# Editing a minibinder against bacterial RelE

The target is the bacterial protein RelE.

Target sequence: MPFDLAFHPQALREWQKLSVGIREQFKKKLAERLIEPRIPASKLRGSTNRYKIKLRAAGFRLIYEVRDQQVLVLVLAVGKRERNAA

Starting binder sequence: DDLDLDGLPLLTDRAKEKVREVVRPYLRSLGIDPREARVTVVKENDEGALLEVRWRDRLIYLRVYYLNPNFIMGIMASFDGRNFEAIKPPQ

A model of the two together, with the target as the first chain:
Amino acid sequence: MPFDLAFHPQALREWQKLSVGIREQFKKKLAERLIEPRIPASKLRGSTNRYKIKLRAAGFRLIYEVRDQQVLVLVLAVGKRERNAA
Amino acid sequence: DDLDLDGLPLLTDRAKEKVREVVRPYLRSLGIDPREARVTVVKENDEGALLEVRWRDRLIYLRVYYLNPNFIMGIMASFDGRNFEAIKPPQ
């Protein structure tokens, strides 16, 4: 079964600021990630359970945390990638 | 039983139950009995829904955000229909 999904309140506010096209791209990628969310190439450096989804051409990223005990993907942040951020 | 969501045909029963799981503790924190609250769907599309929850003389607006028919992303609540704040996700 896929993982459950929730957004941290701040991430949901950030989501509201995205264009429709950006939201559609993230929705597709999130739905795929809920099946198997621990993708090694997407893991944030220095974290145990945090991962990213990037929309490379648009310069956006979404950060989520995997909580195995709750079988949950929790979205922590989404927005424009900063120029000095990974 | 509680929180009648039959007015949200774009959600599966699984997703409707997630809506109830988020909304019940929120209503209880406000002193509202979820079994007595009446839900009215104001609007629904593929991105989400706007609900009115009425209990006695109280009215709460809920915006439910959809990922797809099986998953919600979160719920925002408002007392005035204009200023919305996110409801904490379930623990």

All structures and outcomes here are model predictions, and none has been checked by experiment.

## Candidate 1: M73->I

The M73->I variant is predicted to be a stronger binder than the starting design. In the binder's fourth strand, isoleucine keeps methionine's contacts with target F7 and W15, though the backbone hydrogen bond to F7 disappears. Its branched side chain may suit the strand and these aromatic neighbours better.

Elsewhere, target K27 gains a salt bridge from binder E47 and a backbone hydrogen bond from binder Y66, and binder A86 reaches target L12. Binder L67 loses target A31, and binder E85 loses its salt bridge to target R13. This candidate becomes the working design.

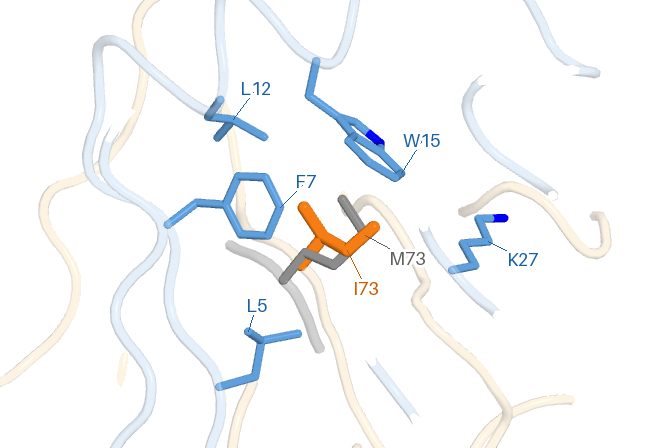
M73->I beside target F7, W15 and K27, with the old side chain gray, the new one orange and target residues blue. In every panel, a dashed line is a polar contact in that particular model; the discussion ignores those that don't recur across predictions.

## Candidate 2: F71->M

Per the model, binding after F71->M moves neither up nor down relative to the working design. This fourth-strand position trades target P2 for D4 while keeping L34. Binder Y65 also gains contact with target W15 and loses its hydrogen bond to Q16. A flexible hydrophobic chain seems an adequate substitute for the ring, but F71 stays.

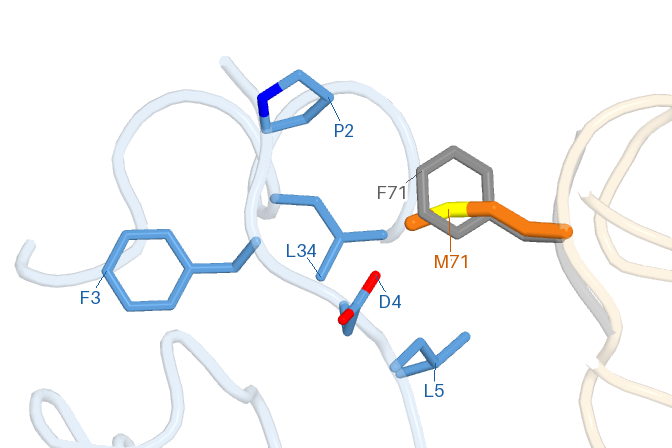
F71->M with target P2, D4 and L34.

## Candidate 3: P89->V

P89->V leaves the predicted hold on the target looser than the working design's. Proline, in the binder's C-terminal loop, rests against target A6 and P9, whereas valine reaches only A6. The lost contact and a less constrained backbone could both contribute, and P89 is retained.

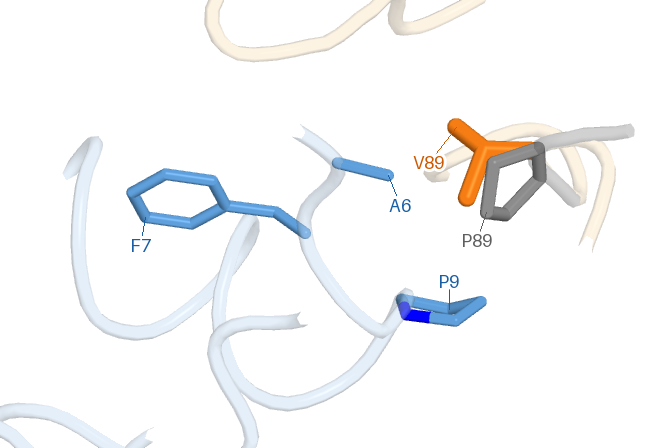
P89->V with target A6, F7 and P9.

## Candidate 4: G74->T

With G74->T, computed binding weakens sharply. Glycine in the fourth strand only grazes target L12, and the threonine variant cannot be placed reliably on the target. There may be no room for a side chain here, so the edit is dropped.

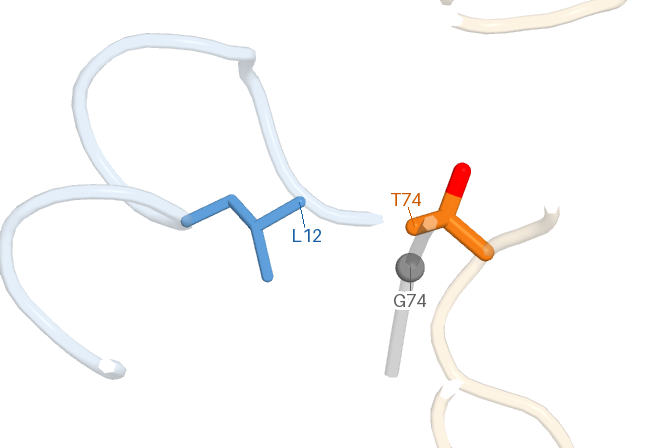
G74->T with target L12.

## Candidate 5: Y66->W

According to the structural model, Y66->W greatly decreases binding. Binder Y66, in the third strand, makes a backbone hydrogen bond to target K27, but tryptophan yields no dependable complex. Since that bond does not involve the ring, the larger side chain may instead disturb the binder's own packing. Y66 stays.

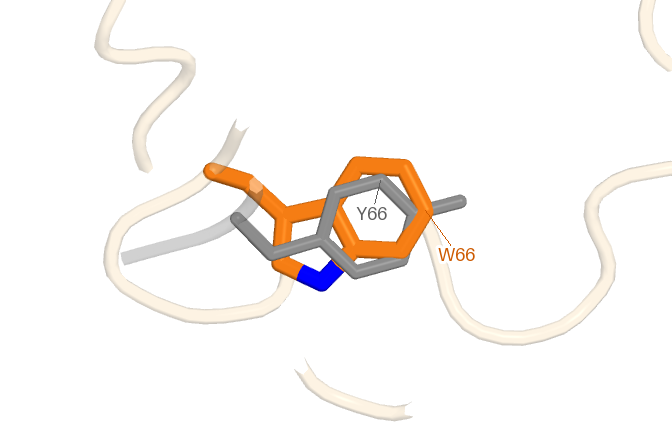
Close-up of Y66->W, with no target residue near enough to draw.

## Candidate 6: Y66->F

The Y66->F variant is predicted to bind about as well as the working design. The backbone hydrogen bond to target K27 survives, although neighbouring binder Y65 loses its bond to target Q16. Ring size appears to matter more here than the hydroxyl. The edit is not adopted.

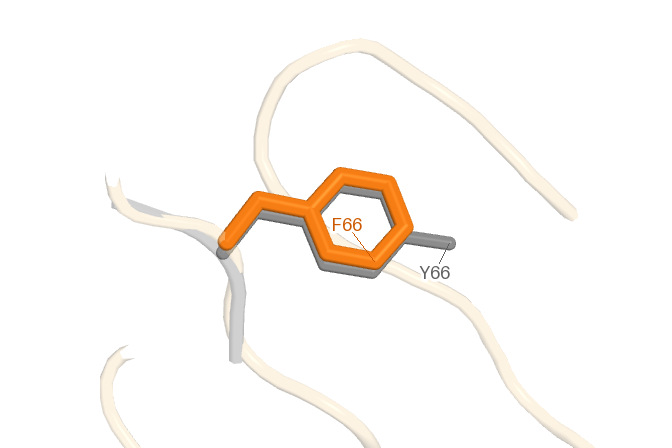
Close-up of Y66->F, with no target residue within drawing range.

## Candidate 7: Y65->R

Per the model, binding after Y65->R moves steeply downward. This third-strand tyrosine lies against target L12 and hydrogen-bonds to Q16, while arginine leaves the binding arrangement uncertain. A long, positive side chain may be unwelcome on a target helix face that also carries R23 and K27. The edit is discarded.

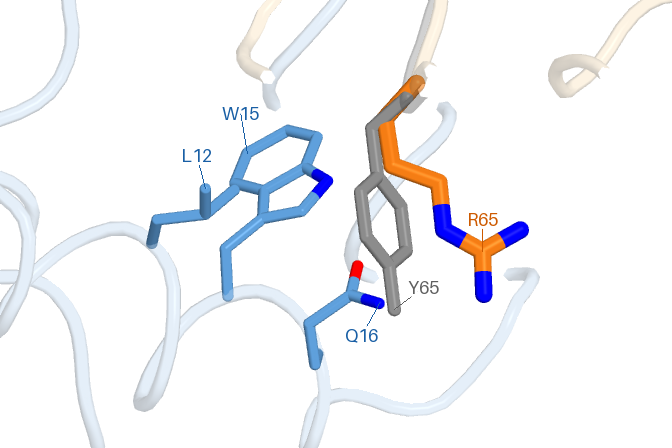
Y65->R with target L12, W15 and Q16.

## Candidate 8: Y65->D

Y65->D leaves the modelled hold on the target about as it was. Aspartate gives up the contact with target L12 but still hydrogen-bonds to Q16. The ring therefore seems dispensable, which suggests that arginine's problem is its charge or length. The working design keeps Y65.

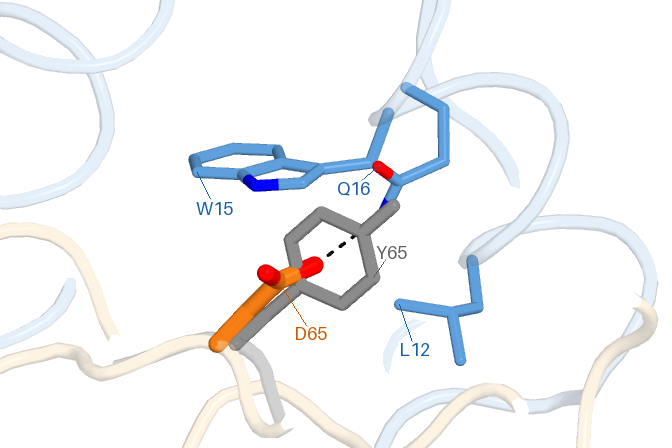
Y65->D with target L12, W15 and Q16.

## Candidate 9: A86->P

With A86->P, predicted binding improves. Alanine in the C-terminal loop touches target P9 and L12, and proline extends that coverage to R13. Binder E85 recovers its salt bridge to target R13, while binder Y65 loses its hydrogen bond to target Q16. Proline plausibly adds nonpolar surface and steadies the loop against the target helix. P86 joins I73 in the working design.

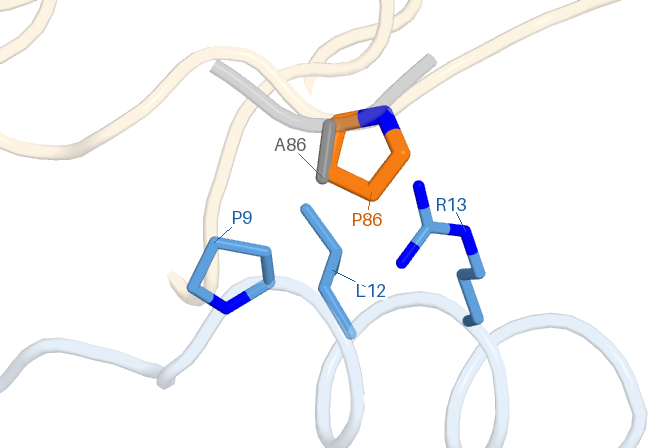
A86->P with target P9, L12 and R13.

## Candidate 10: I73->P

According to the structural model, I73->P severely decreases binding. Isoleucine nestles against target F7 and W15, but no trustworthy complex emerges with proline. Proline lacks a backbone NH and fits poorly within strands, so it probably distorts a segment that accommodates both methionine and isoleucine. I73 remains.

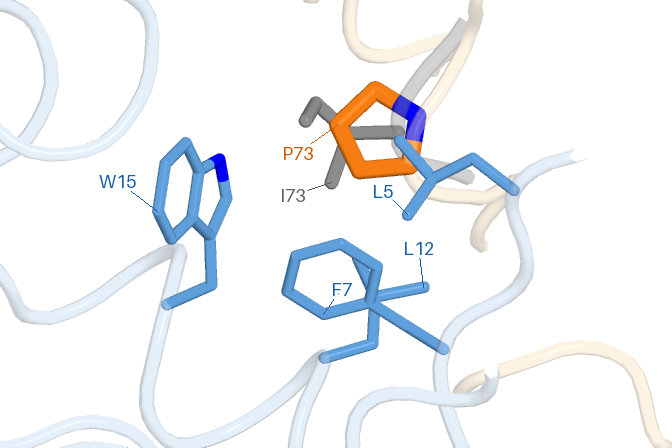
I73->P with target F7, L12 and W15.

## Candidate 11: E47->Q

The E47->Q variant is no different from the working design in predicted binding, or nearly so. This loop glutamate forms salt bridges with target R23 and K27 but also sits near the negative E24. Glutamine only brushes those residues and V20. Losing attraction and repulsion together may roughly cancel out, and E47 is kept.

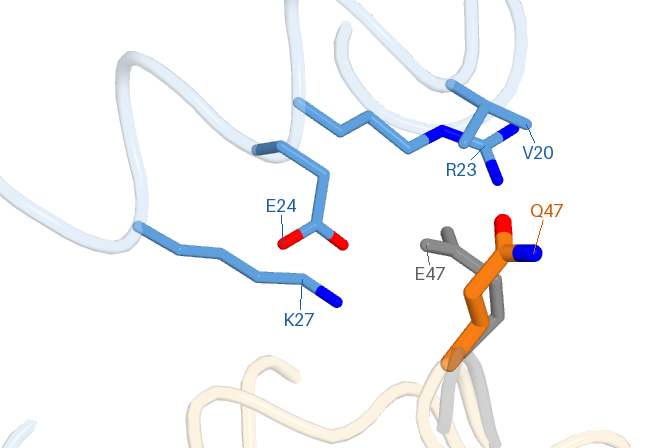
E47->Q with target V20, R23, E24 and K27.

## Candidate 12: G74->S

Per the model, binding after G74->S falls far below that of the working design. Glycine's light touch on target L12 gives way to a complex that cannot be modelled with confidence. Serine and threonine behave alike, suggesting that the strand needs glycine's small size or backbone freedom. G74 stays.

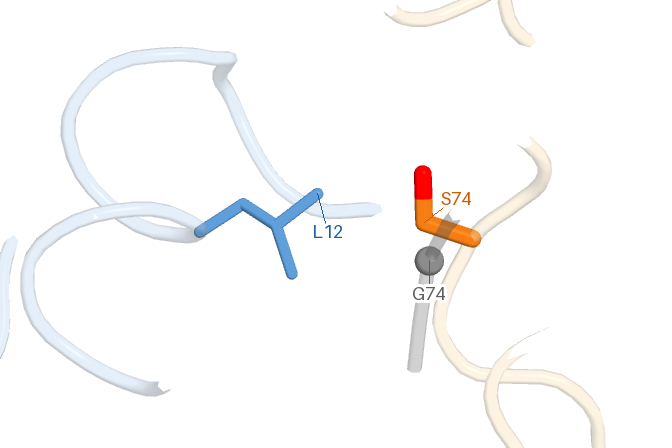
G74->S with target L12.

## Candidate 13: Y65->R

Y65->R, now alongside P86, leaves the computed hold on the target much looser. Tyrosine here contacts target W15 and Q16. Arginine touches and hydrogen-bonds to Q16 but loses W15. Since aspartate is tolerated in the earlier design, the missing ring is probably not the whole explanation, and positive charge near target R23 may contribute. The edit is set aside.

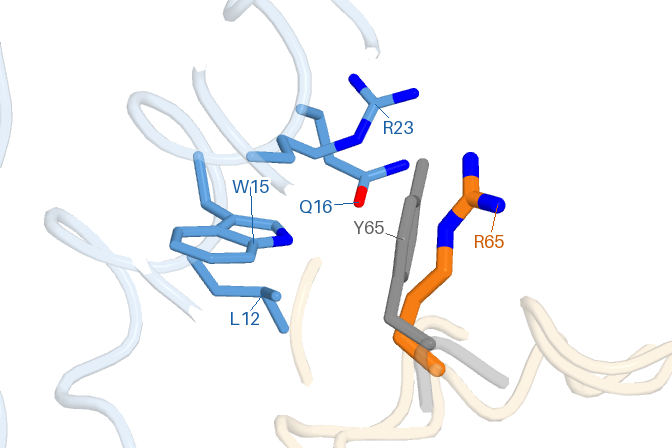
Y65->R with target W15, Q16 and R23.

## Candidate 14: F71->M

With F71->M in the P86 background, predicted binding holds steady. Methionine again keeps target L34 and exchanges P2 for D4. Binder I73 picks up target K27, while binder P89 loses target A6. These shifts seem to balance, and the working design retains F71.

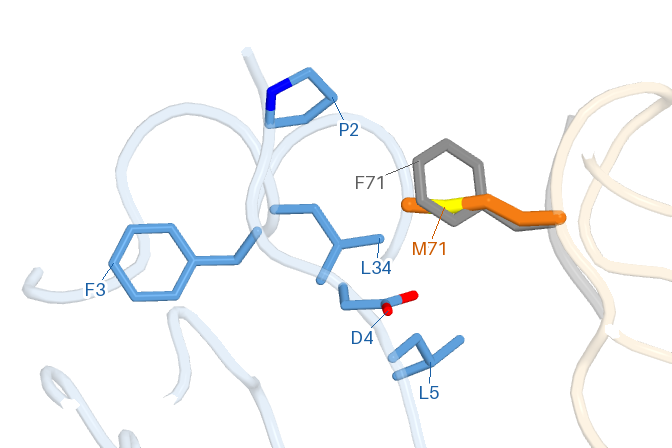
F71->M with target P2, D4 and L34.

## Candidate 15: K18->H

According to the structural model, K18->H decreases binding. Lysine, in the binder's first helix, makes only glancing contact with target D4, and histidine has no consistent target partner. Shorter and mostly uncharged, it may forfeit a longer-range attraction to that aspartate. K18 is kept.

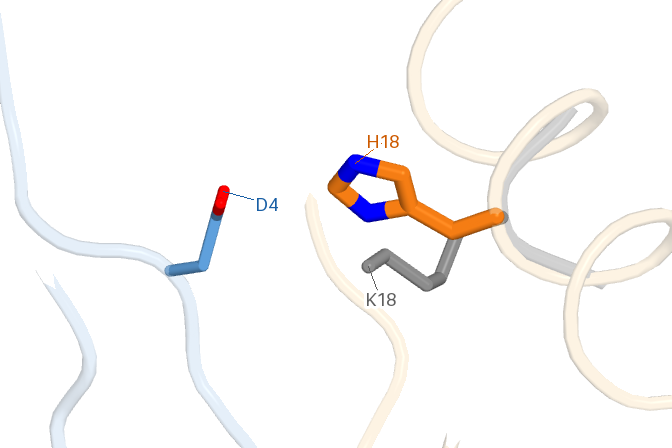
K18->H with target D4.

## Candidate 16: K88->P

The K88->P variant is predicted to be a stronger binder than the working design. Lysine in the C-terminal loop just skims target P9, and proline makes no lasting target contact, so direct contacts do not explain the gain. Proline may stiffen the loop that presents binder P86 and P89. This candidate becomes the working design.

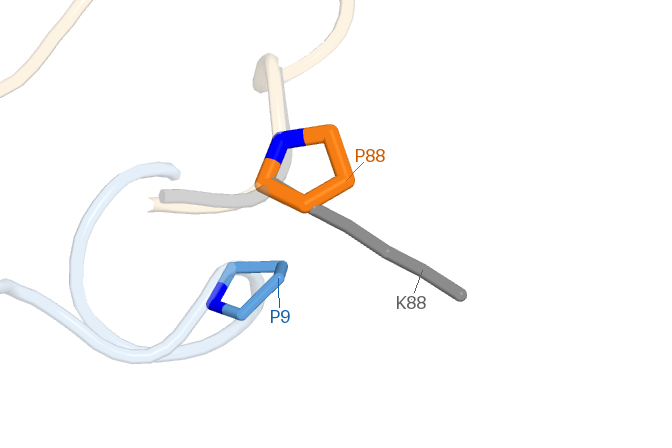
K88->P with target P9.

## Candidate 17: K18->R

Per the model, binding after K18->R stays about level with the working design. Lysine now has no persistent target contact, while arginine hydrogen-bonds to the backbone of target L5. The added bond brings no clear benefit, and the two long, positive side chains appear interchangeable. The edit is not carried forward.

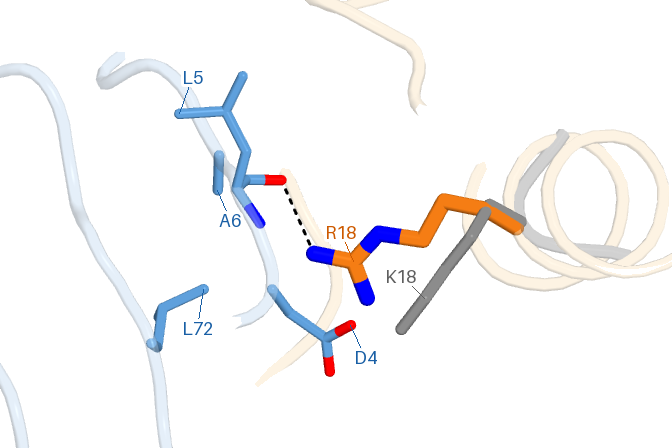
K18->R with target D4, L5 and A6.

## Candidate 18: K18->H

K18->H, now alongside P88, leaves the predicted hold on the target looser. Histidine faintly touches target L5, where lysine has no regular partner, so the contacts do not account for the loss. Taken with the arginine result, this suggests that positive charge near target D4, or support for the binder's helix, matters. K18 remains.

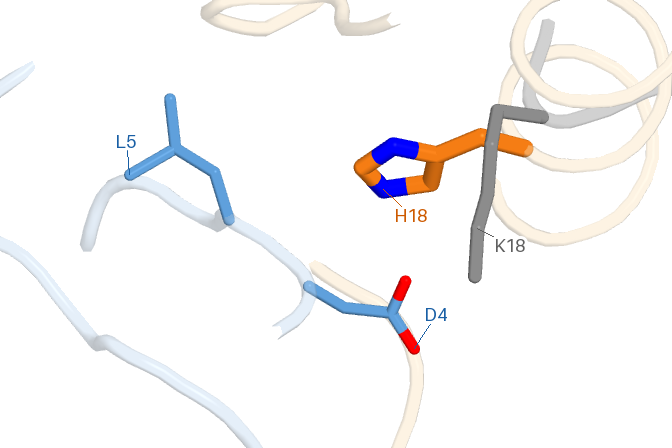
K18->H with target D4 and L5.

## The resulting design

The best design combines M73->I, A86->P and K88->P. It is predicted to bind far better than the starting design, and its interface is modelled with confidence.

Final sequence: DDLDLDGLPLLTDRAKEKVREVVRPYLRSLGIDPREARVTVVKENDEGALLEVRWRDRLIYLRVYYLNPNFIIGIMASFDGRNFEPIPPPQ

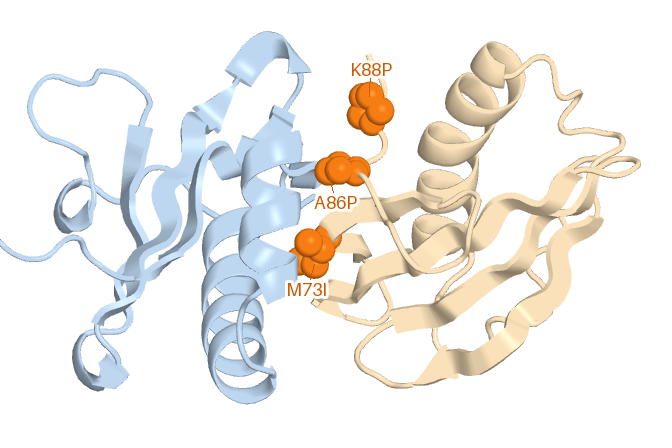
The final complex, with the target pale blue, the binder pale orange and side chains that differ from the start as orange spheres.

## What RelE wants from a binder

The predictions favor a hydrophobic core presented by the binder's third and fourth strands. Binder I73 meets target F7 and W15, with the branched isoleucine preferred to methionine. Binder F71 covers target P2 and L34, and methionine is an acceptable alternative. Binder L67 against target L5 and K27, and binder M76 against target L12 and Q16, extend this surface, though neither is varied here.

Beside the core, the model accepts tyrosine or aspartate at binder position 65, and tyrosine or phenylalanine at 66, whose backbone bonds to target K27. It favors glycine at 74 and a proline-rich C-terminal loop, with binder P86 on target P9, L12 and R13, binder P89 on target A6, and binder P88 probably bracing them.

Around the rim, binder R14 pairs with target D4, binder E85 with target R13, and binder E47 with target R23 and K27, although glutamine does about as well at 47. Binder position 18 is best left long and positive.

The largest predicted losses come from arginine at binder position 65, tryptophan at 66, proline at 73, and serine or threonine at 74. Histidine at 18 and valine at 89 carry smaller predicted costs and are also best avoided.